# Shaping an antibody Fv against the rhodanese domain of DUSP2

This site on the rhodanese domain of human dual specificity protein phosphatase 2 (DUSP2) poses a mixed chemical problem. Its helices present alanine, valine and leucine, while a glutamate, an arginine and backbone groups lie close by. A binder has to cover the nonpolar surface without leaving buried polar groups unpaired.

Target: EAERTLLLDCRPFLAFCRRHVRAARPVPWNALLRRRARGPPAAVLACLLPDRALRTRLVRGELARAVVLDEGSASVAELRPDSPAHVLLAALLHETRAGPTAVYFLRGGFDGFQGCCPDLCS

Starting Fv: VH: QVQLVQSGAEVKKPGASVKVSCKASGYTFTYDLMHWVRQAPGQGLEWVGWISWRSGKPFYAQKFRGRVTMTRDTSISTAYMELSRLRSDDTAVYYCARDDDSYKDDALAYWGRGTLVTVSS VL: QAVLTQPPSVSGAPGQRVTISCTGSSSKDGLYLNVHWYQQLPGTAPKLLIYGDDERPSGVPDRFSGSKSGTSASLAITGLQAEDEADYYCQSFDLGNKTYVFGGGTQLTVL

Computed backbone of the complex, before any changes:
Amino acid sequence: EAERTLLLDCRPFLAFCRRHVRAARPVPWNALLRRRARGPPAAVLACLLPDRALRTRLVRGELARAVVLDEGSASVAELRPDSPAHVLLAALLHETRAGPTAVYFLRGGFDGFQGCCPDLCS
Amino acid sequence: QVQLVQSGAEVKKPGASVKVSCKASGYTFTYDLMHWVRQAPGQGLEWVGWISWRSGKPFYAQKFRGRVTMTRDTSISTAYMELSRLRSDDTAVYYCARDDDSYKDDALAYWGRGTLVTVSS
Amino acid sequence: QAVLTQPPSVSGAPGQRVTISCTGSSSKDGLYLNVHWYQQLPGTAPKLLIYGDDERPSGVPDRFSGSKSGTSASLAITGLQAEDEADYYCQSFDLGNKTYVFGGGTQLTVL
Repeated sequence: EAERTLLLDCRPFLAFCRRHVRAARPVPWNALLRRRARGPPAAVLACLLPDRALRTRLVRGELARAVVLDEGSASVAELRPDSPAHVLLAALLHETRAGPTAVYFLRGGFDGFQGCCPDLCS
Repeated sequence: QVQLVQSGAEVKKPGASVKVSCKASGYTFTYDLMHWVRQAPGQGLEWVGWISWRSGKPFYAQKFRGRVTMTRDTSISTAYMELSRLRSDDTAVYYCARDDDSYKDDALAYWGRGTLVTVSS
Repeated sequence: QAVLTQPPSVSGAPGQRVTISCTGSSSKDGLYLNVHWYQQLPGTAPKLLIYGDDERPSGVPDRFSGSKSGTSASLAITGLQAEDEADYYCQSFDLGNKTYVFGGGTQLTVL
């Protein structure tokens, strides 16, 4: 079901506000959250995805897909371990591992998406 | 269309080095990783590492760090893998492989035919 | 070290359905992304068969399908044919160790 896709934008909030993929949700990231991002995966996910109802749907396996993007990384292999995209992917994979939700990284990030699909950005 | 053409088979003695090449055609290399994967006779696939076409920076599996060097020459669309201080258990077919921008994941969509490296005394 | 475990061999008669499992042996320590599957016919290079757990590249028959549940992925082949006799490998990316990991491989024999 297409409505069951969660798209998570790890770019800085101001970049998100200037332009973003339609229906994407911004992921909060700052020095305080970076320190909290060292905790248990469930706590990390609560920090990065504060909408409790959405997080509950995700953990229960009620979403088909969660897709993480950043500015323009070409491959998940190139993500720094302390980057928000890496931290979020790790928390998502851990918290959804028992269920059917697929976790993806958008290759090329917002820059790639905007180049190929500008009409789907707002 | 995408083709990965590898250099020919090599026979080496223990202690020597080997450099295998992989020439790519039919594709632009701006954002891809070129992987190297080996397979000893009768054995499974073993990932050796990758090199970024964009940056030229490699990343090696821990087992091979210190003995493997990966480079690329964008002007001739060729990637290289050099393995030094060869041992008999390095005998294997060495494949280059790469992902495809048209897939959402980093699956290895394209493979060379492989280069047999035989290390014997 | 991260490990993906596959059965060493499976067999089936023509027309039958077989499945090949792929399980992370240290799933608590490894954070695997999606699972990909490769077919390796005798004497040839591997060929991408399934990517992203369940997607088929263009040209792969729909009798090949992939699925994932929890820490276990599965490749299913229905309507088994003689040309399906090959080695099959699963592969994933271990996010925590930034390592590409192949399963040990499964030899499929068509009886």

The structures and binding effects described here are a model's predictions, plausible guesses rather than measurements. Residues are numbered sequentially along each chain.

Initially, light-chain Leu31, Leu33 and Leu95 lie along the target helix spanning His86 to His94. Heavy-chain Trp50 and light-chain Phe93 and Tyr100 gather around target Ala77, and heavy-chain Asp99 forms a salt bridge with target Arg107. Each candidate is built from and compared with the parent, the best design so far.

## 1. Heavy-chain Arg54Lys

The candidate carries Arg54Lys and is predicted to bind about as tightly as the parent, which stays. Neither side chain holds a steady target contact from this CDR-H2 position, and the positive charge is preserved.

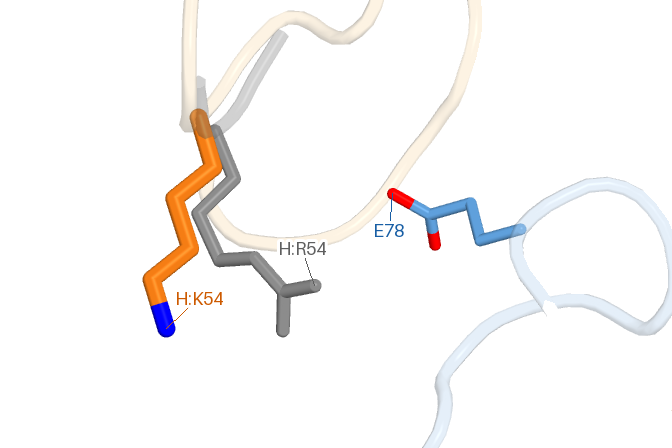
Heavy-chain Arg54Lys with target Glu78, showing the old side chain in gray, the new in orange and the target in blue. Dashes in these pictures mark polar contacts in a single prediction; the description keeps to bonds found in a majority of the models.

## 2. Light-chain Phe93Tyr/Lys98Arg

The Phe93Tyr/Lys98Arg candidate's predicted affinity rises above the parent's, and it becomes the new parent. In CDR-L3, Tyr93 keeps an aromatic ring against target Val76 and Ala77. Arg98 trades lysine's hydrogen bonds to the backbone of target Ala77 and Leu79 for contact with Pro81. This pair alone cannot tell us which edit matters.

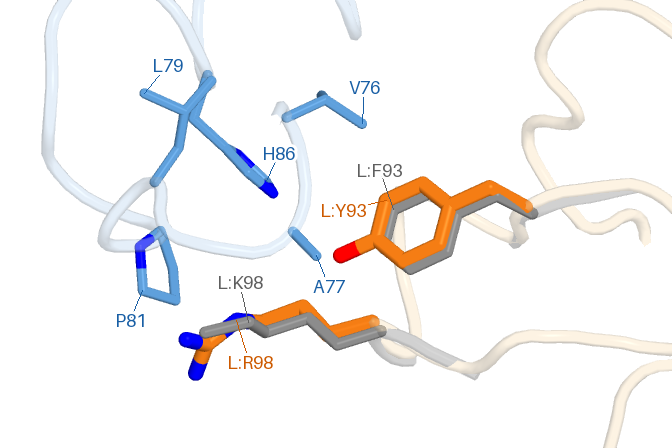
Light-chain Phe93Tyr/Lys98Arg with target Val76, Ala77, Leu79 and Pro81.

## 3. Light-chain Leu33Val

For Leu33Val, the model expects binding to fall, so leucine stays. From CDR-L1, leucine rests against target Val76 and Leu93, whereas valine only grazes Leu93 and Val103. The shorter side chain probably cannot span this nonpolar patch, and new polar contacts elsewhere do not compensate.

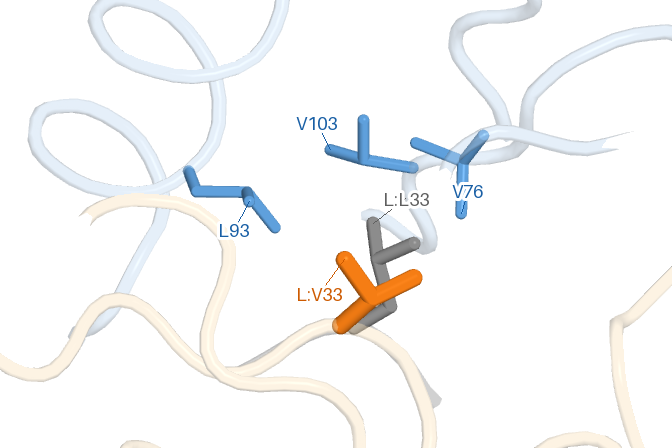
Light-chain Leu33Val with target Val76, Leu93 and Val103.

## 4. Heavy-chain Trp50Arg and light-chain Arg98Val

The complex bearing Trp50Arg/Arg98Val is predicted to be far looser than the parent's, and both edits are dropped. Tryptophan in CDR-H2 covers target Ala77 and Glu78, which arginine scarcely reaches despite its charge complementing the glutamate. Light-chain Val98 also loses target Pro81. Either loss of packing could contribute.

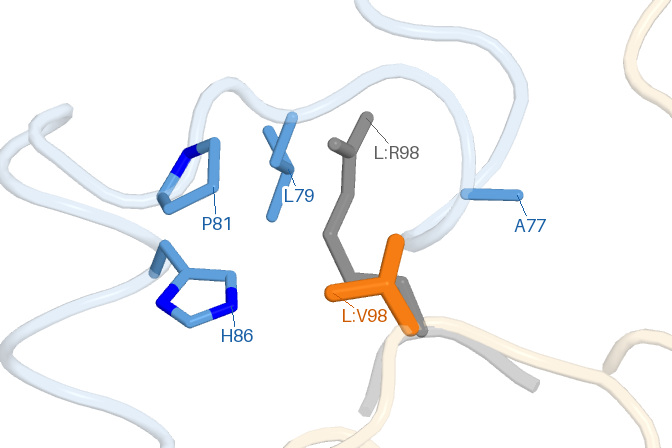
Light-chain Arg98Val with target Ala77, Leu79, Pro81 and His86.

## 5. Light-chain Tyr93Val

The thing to know about Tyr93Val is that it greatly weakens the modelled interaction, so tyrosine stays. Valine retains target Val76 but loses Ala77, and heavy-chain Leu33 comes away from target Ser75 and Glu78. A broad ring here may help seat both chains.

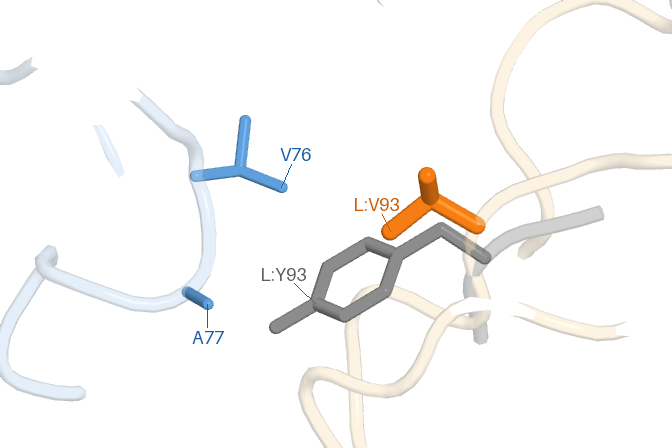
Light-chain Tyr93Val with target Val76 and Ala77.

## 6. Light-chain Asp54Asn

Here the edit is Asp54Asn, and predicted binding roughly matches that of the parent, which is retained. This removes a negative charge from CDR-L2, where neither residue steadily engages the target.

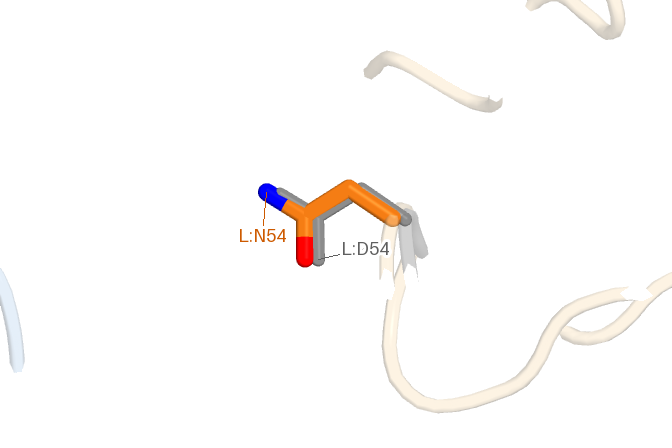
Light-chain Asp54Asn, with no target residue close enough to draw.

## 7. Heavy-chain Phe29Tyr/Asp101Pro and light-chain Tyr100Phe

With Phe29Tyr/Asp101Pro/Tyr100Phe, computed affinity edges slightly above the parent's, and all three edits carry forward. Heavy-chain position 29 still has no steady contact, and position 101 still only brushes target Arg107. Light-chain Phe100 meets target Ala77 as tyrosine does. Proline might stiffen CDR-H3, but the contacts do not explain the gain or single out an edit.

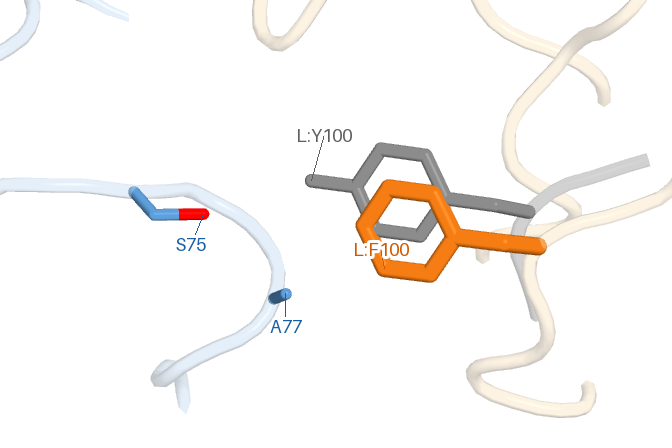
Light-chain Tyr100Phe with target Ser75 and Ala77.

## 8. Light-chain Arg98Lys

For Arg98Lys, the model expects binding to fall, and arginine is kept. Lysine recovers its hydrogen bonds to the backbone of target Ala77 and Leu79 but gives up Pro81. This reversal isolates position 98 and suggests that arginine's longer, flat-ended side chain gains more against the proline than lysine gains from hydrogen bonds, for which water also competes.

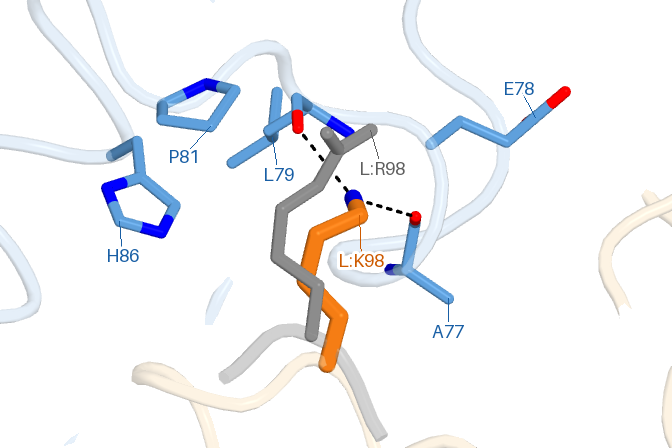
Light-chain Arg98Lys with target Ala77, Leu79 and Pro81.

## 9. Light-chain Leu31Met

The modelled complex bearing Leu31Met is about as tight as the parent's, so the edit is not adopted. Methionine covers the same target residues, Ala90, Leu93 and His94. This CDR-L1 position appears to accept another nonpolar side chain of similar bulk.

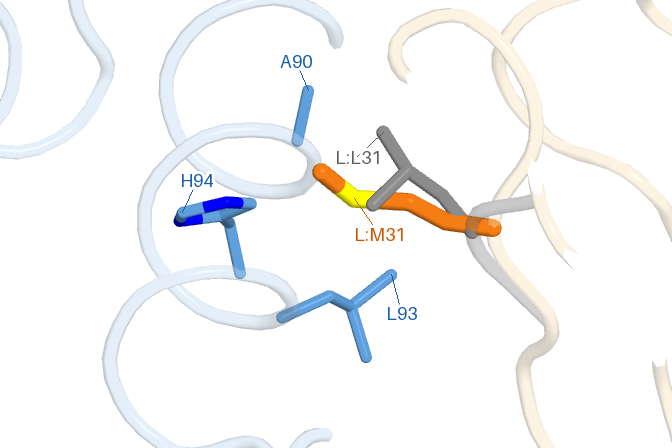
Light-chain Leu31Met with target Ala90, Leu93 and His94.

## 10. Light-chain Gly30Asp/Arg98Lys

Gly30Asp/Arg98Lys slightly weakens the predicted interaction, and the parent stands. Lysine again exchanges target Pro81 for backbone hydrogen bonds. Asp30 adds a backbone hydrogen bond with target Arg97, where glycine has no steady contact. The decline is milder than with Arg98Lys alone, so Asp30 may offset part of the cost.

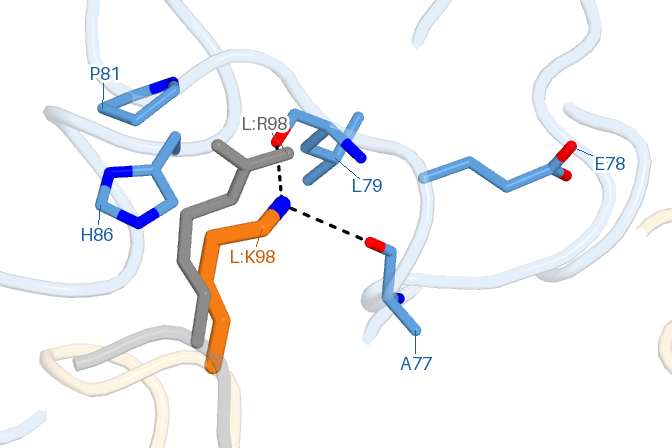
Light-chain Arg98Lys with target Ala77, Glu78, Leu79, Pro81 and His86.

## 11. Light-chain Leu95Ile

This candidate carries Leu95Ile and is expected to bind about as tightly as the parent, which remains. Isoleucine preserves the backbone hydrogen bond with target His86 and the packing against His86, Leu89 and Ala90. Losing target Leu93 seems tolerable when the rest of this CDR-L3 footprint survives.

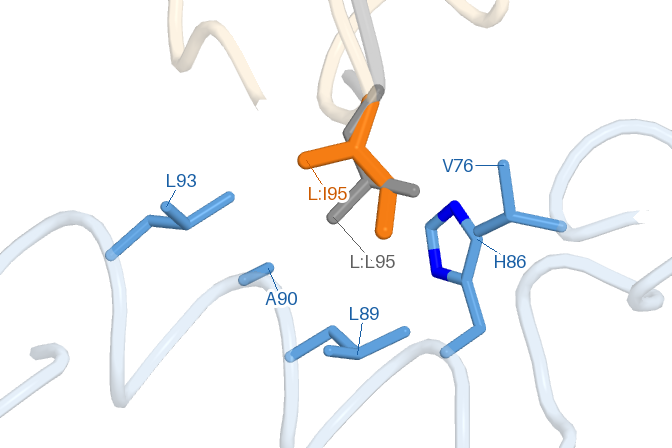
Light-chain Leu95Ile with target His86, Leu89, Ala90 and Leu93.

## 12. Heavy-chain Lys104Pro and light-chain Phe100Tyr

The Lys104Pro/Phe100Tyr candidate's predicted affinity stays about level, and neither edit is kept. In CDR-H3, proline gives up lysine's contact with target Tyr104 and only skims Phe105 and Arg107. Either ring at light-chain position 100 meets target Ala77. Both positions may be tolerant, although opposing effects could cancel.

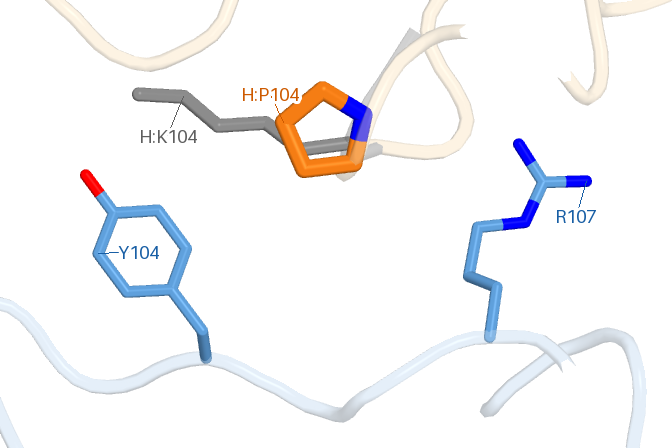
Heavy-chain Lys104Pro with target Tyr104 and Arg107.

## 13. Heavy-chain Asp32Leu and light-chain Asn34His/Glu55Gln

For Asp32Leu/Asn34His/Glu55Gln, the model expects binding to hold, and the parent is unchanged. Where asparagine makes only glancing contact, light-chain His34 lies against target Ala102 and Tyr104 and hydrogen-bonds to the Val103 backbone. Heavy-chain Leu32 just reaches target Ala74, and light-chain position 55 remains unengaged. A richer set of contacts need not mean tighter predicted binding.

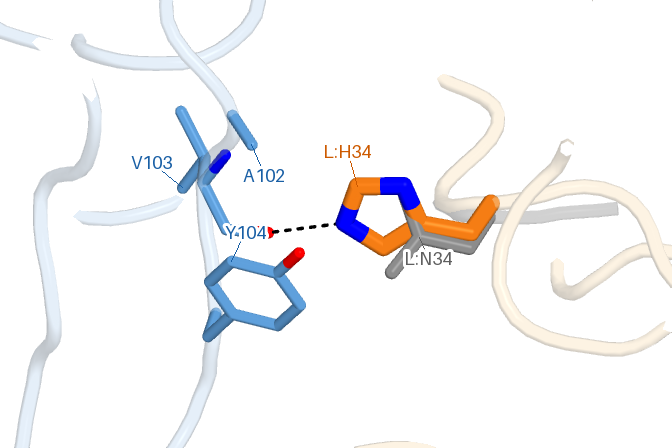
Light-chain Asn34His with target Ala102, Val103 and Tyr104.

## 14. Heavy-chain Asp100Glu and light-chain Leu33Met/Leu95Tyr

The complex bearing Asp100Glu/Leu33Met/Leu95Tyr is computed to be far looser, and the candidate is discarded. Either heavy-chain acid only grazes target Arg107. In the light chain, Met33 loses target Val76, Tyr95 loses target Leu93, and unedited Leu31 leaves target Ala90 and His94. The bulky tyrosine may disturb the fit along the helix, though its effect is not isolated.

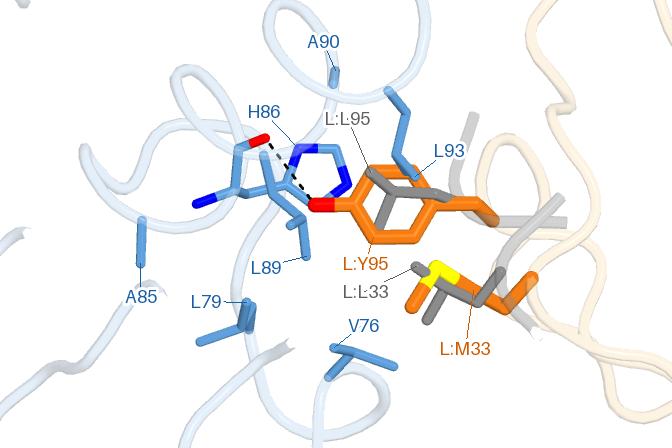
Light-chain Leu33Met/Leu95Tyr with target Val76, His86, Leu89, Ala90 and Leu93.

## 15. Light-chain Tyr32Phe

Tyr32Phe slightly strengthens the predicted interaction, making this candidate the parent. The edit removes a hydroxyl from CDR-L1. Both rings have only marginal contact with target Leu93, so the contacts leave the gain unexplained.

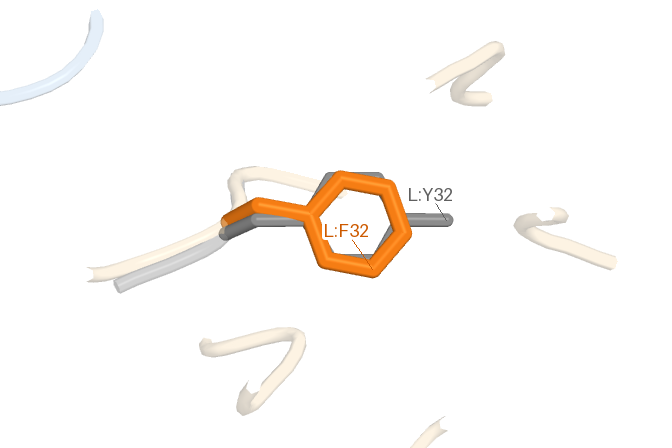
Light-chain Tyr32Phe, with no target residue near enough to show.

## 16. Light-chain Asp54Asn/Glu55Gln

The edits are Asp54Asn/Glu55Gln, and the candidate is predicted to bind much like the parent, which stays. Neither CDR-L2 position has a steady target contact before or after, which probably explains why neutralizing both matters little.

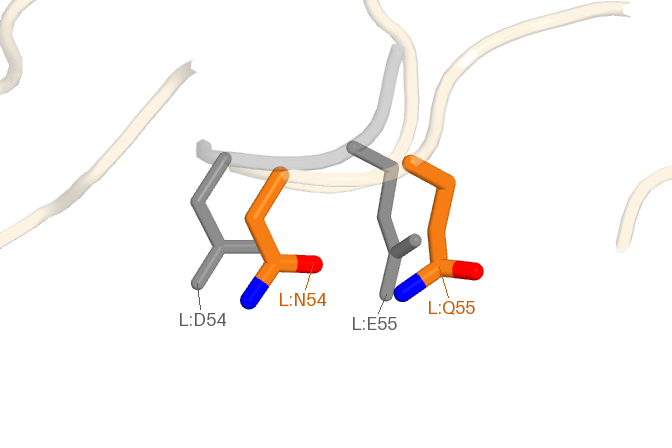
Light-chain Asp54Asn/Glu55Gln, with no target residue close enough to draw.

## 17. Heavy-chain Lys104Phe and light-chain Leu31Val/Asn34Tyr

With Lys104Phe/Leu31Val/Asn34Tyr, predicted affinity slips slightly below the parent's, and the edits are set aside. Heavy-chain Phe104 gains contact with target Tyr104. Light-chain Tyr34 keeps asparagine's contact with that residue and adds a hydrogen bond to the target Phe105 backbone. Light-chain Val31, however, loses target Ala90, Leu93 and His94, which may outweigh the gains along the strand.

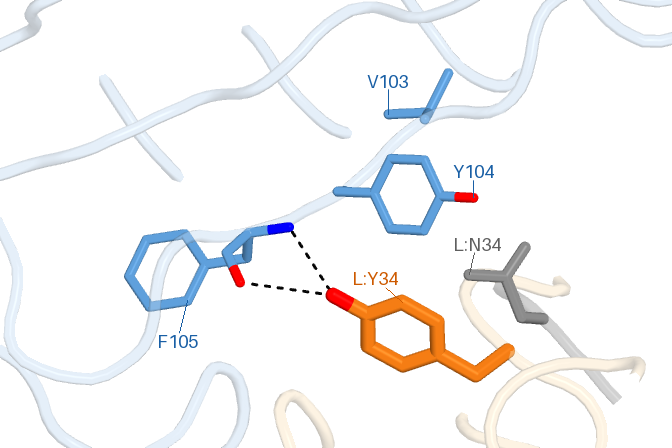
Light-chain Asn34Tyr with target Val103, Tyr104 and Phe105.

## 18. Heavy-chain Trp50Arg/Asp100Trp and light-chain Tyr93Ile

For Trp50Arg/Asp100Trp/Tyr93Ile, the model expects binding to fall steeply, so the parent is kept. Heavy-chain Arg50 replaces packing against target Ala77 and Glu78 with a hydrogen bond to the Ala77 backbone, while Trp100 preserves a backbone hydrogen bond with target Arg107. Light-chain Ile93 holds target Val76 but loses Ala77. As in candidates 4 and 5, stripping aromatic cover from that alanine is a plausible cause.

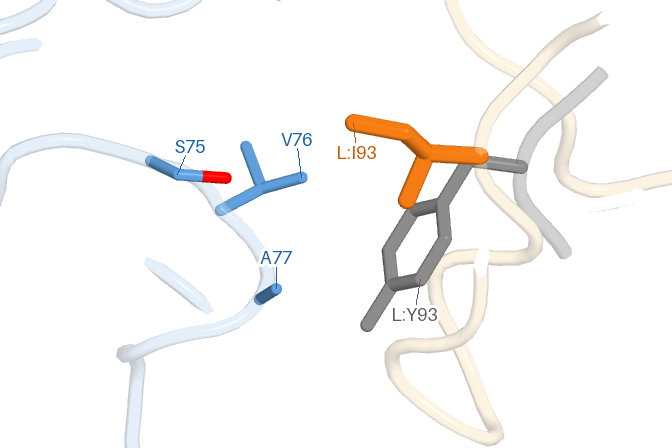
Light-chain Tyr93Ile with target Ser75, Val76 and Ala77.

## The resulting design

Candidate 15 is the best overall, carrying heavy-chain Phe29Tyr/Asp101Pro and light-chain Tyr32Phe/Phe93Tyr/Lys98Arg/Tyr100Phe. It is predicted to bind far better than the starting Fv, with moderate confidence in the modelled interface.

Final Fv: VH: QVQLVQSGAEVKKPGASVKVSCKASGYTYTYDLMHWVRQAPGQGLEWVGWISWRSGKPFYAQKFRGRVTMTRDTSISTAYMELSRLRSDDTAVYYCARDDPSYKDDALAYWGRGTLVTVSS VL: QAVLTQPPSVSGAPGQRVTISCTGSSSKDGLFLNVHWYQQLPGTAPKLLIYGDDERPSGVPDRFSGSKSGTSASLAITGLQAEDEADYYCQSYDLGNRTFVFGGGTQLTVL

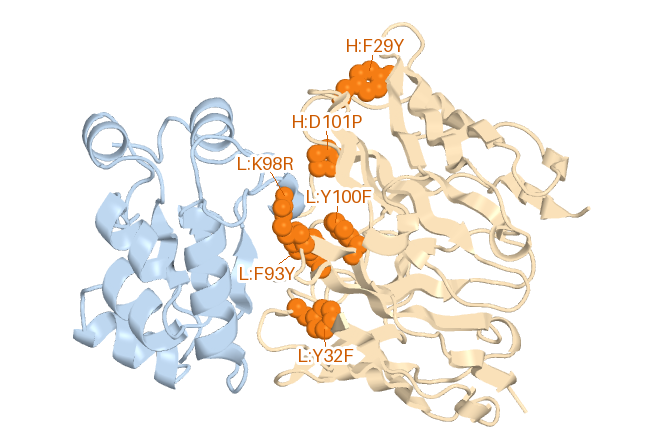
The whole final complex, with the target pale blue, the binder pale orange and side chains that differ from the start as orange spheres.

## What this target wants from a binder

The predictions favor aromatic cover around target Val76, Ala77 and Glu78, supplied by heavy-chain Trp50 and rings at light-chain positions 93 and 100. The evidence is most direct at position 93. Beside target Pro81, they prefer arginine to lysine at light-chain position 98.

Along the target helix from His86 to His94, they favor leucine-sized nonpolar side chains at light-chain positions 31, 33 and 95, with methionine tolerated at 31 and isoleucine at 95. In the final model, heavy-chain Asp99 and Asp106 form salt bridges with target Arg107, although no candidate tests either acid.

The predictions argue against valine at light-chain position 33 or 93. Less directly, because these edits appear only in combinations, they also disfavor heavy-chain Trp50Arg and light-chain Leu31Val or Leu95Tyr. Above all, they discourage giving up close packing on the helices for extra hydrogen bonds.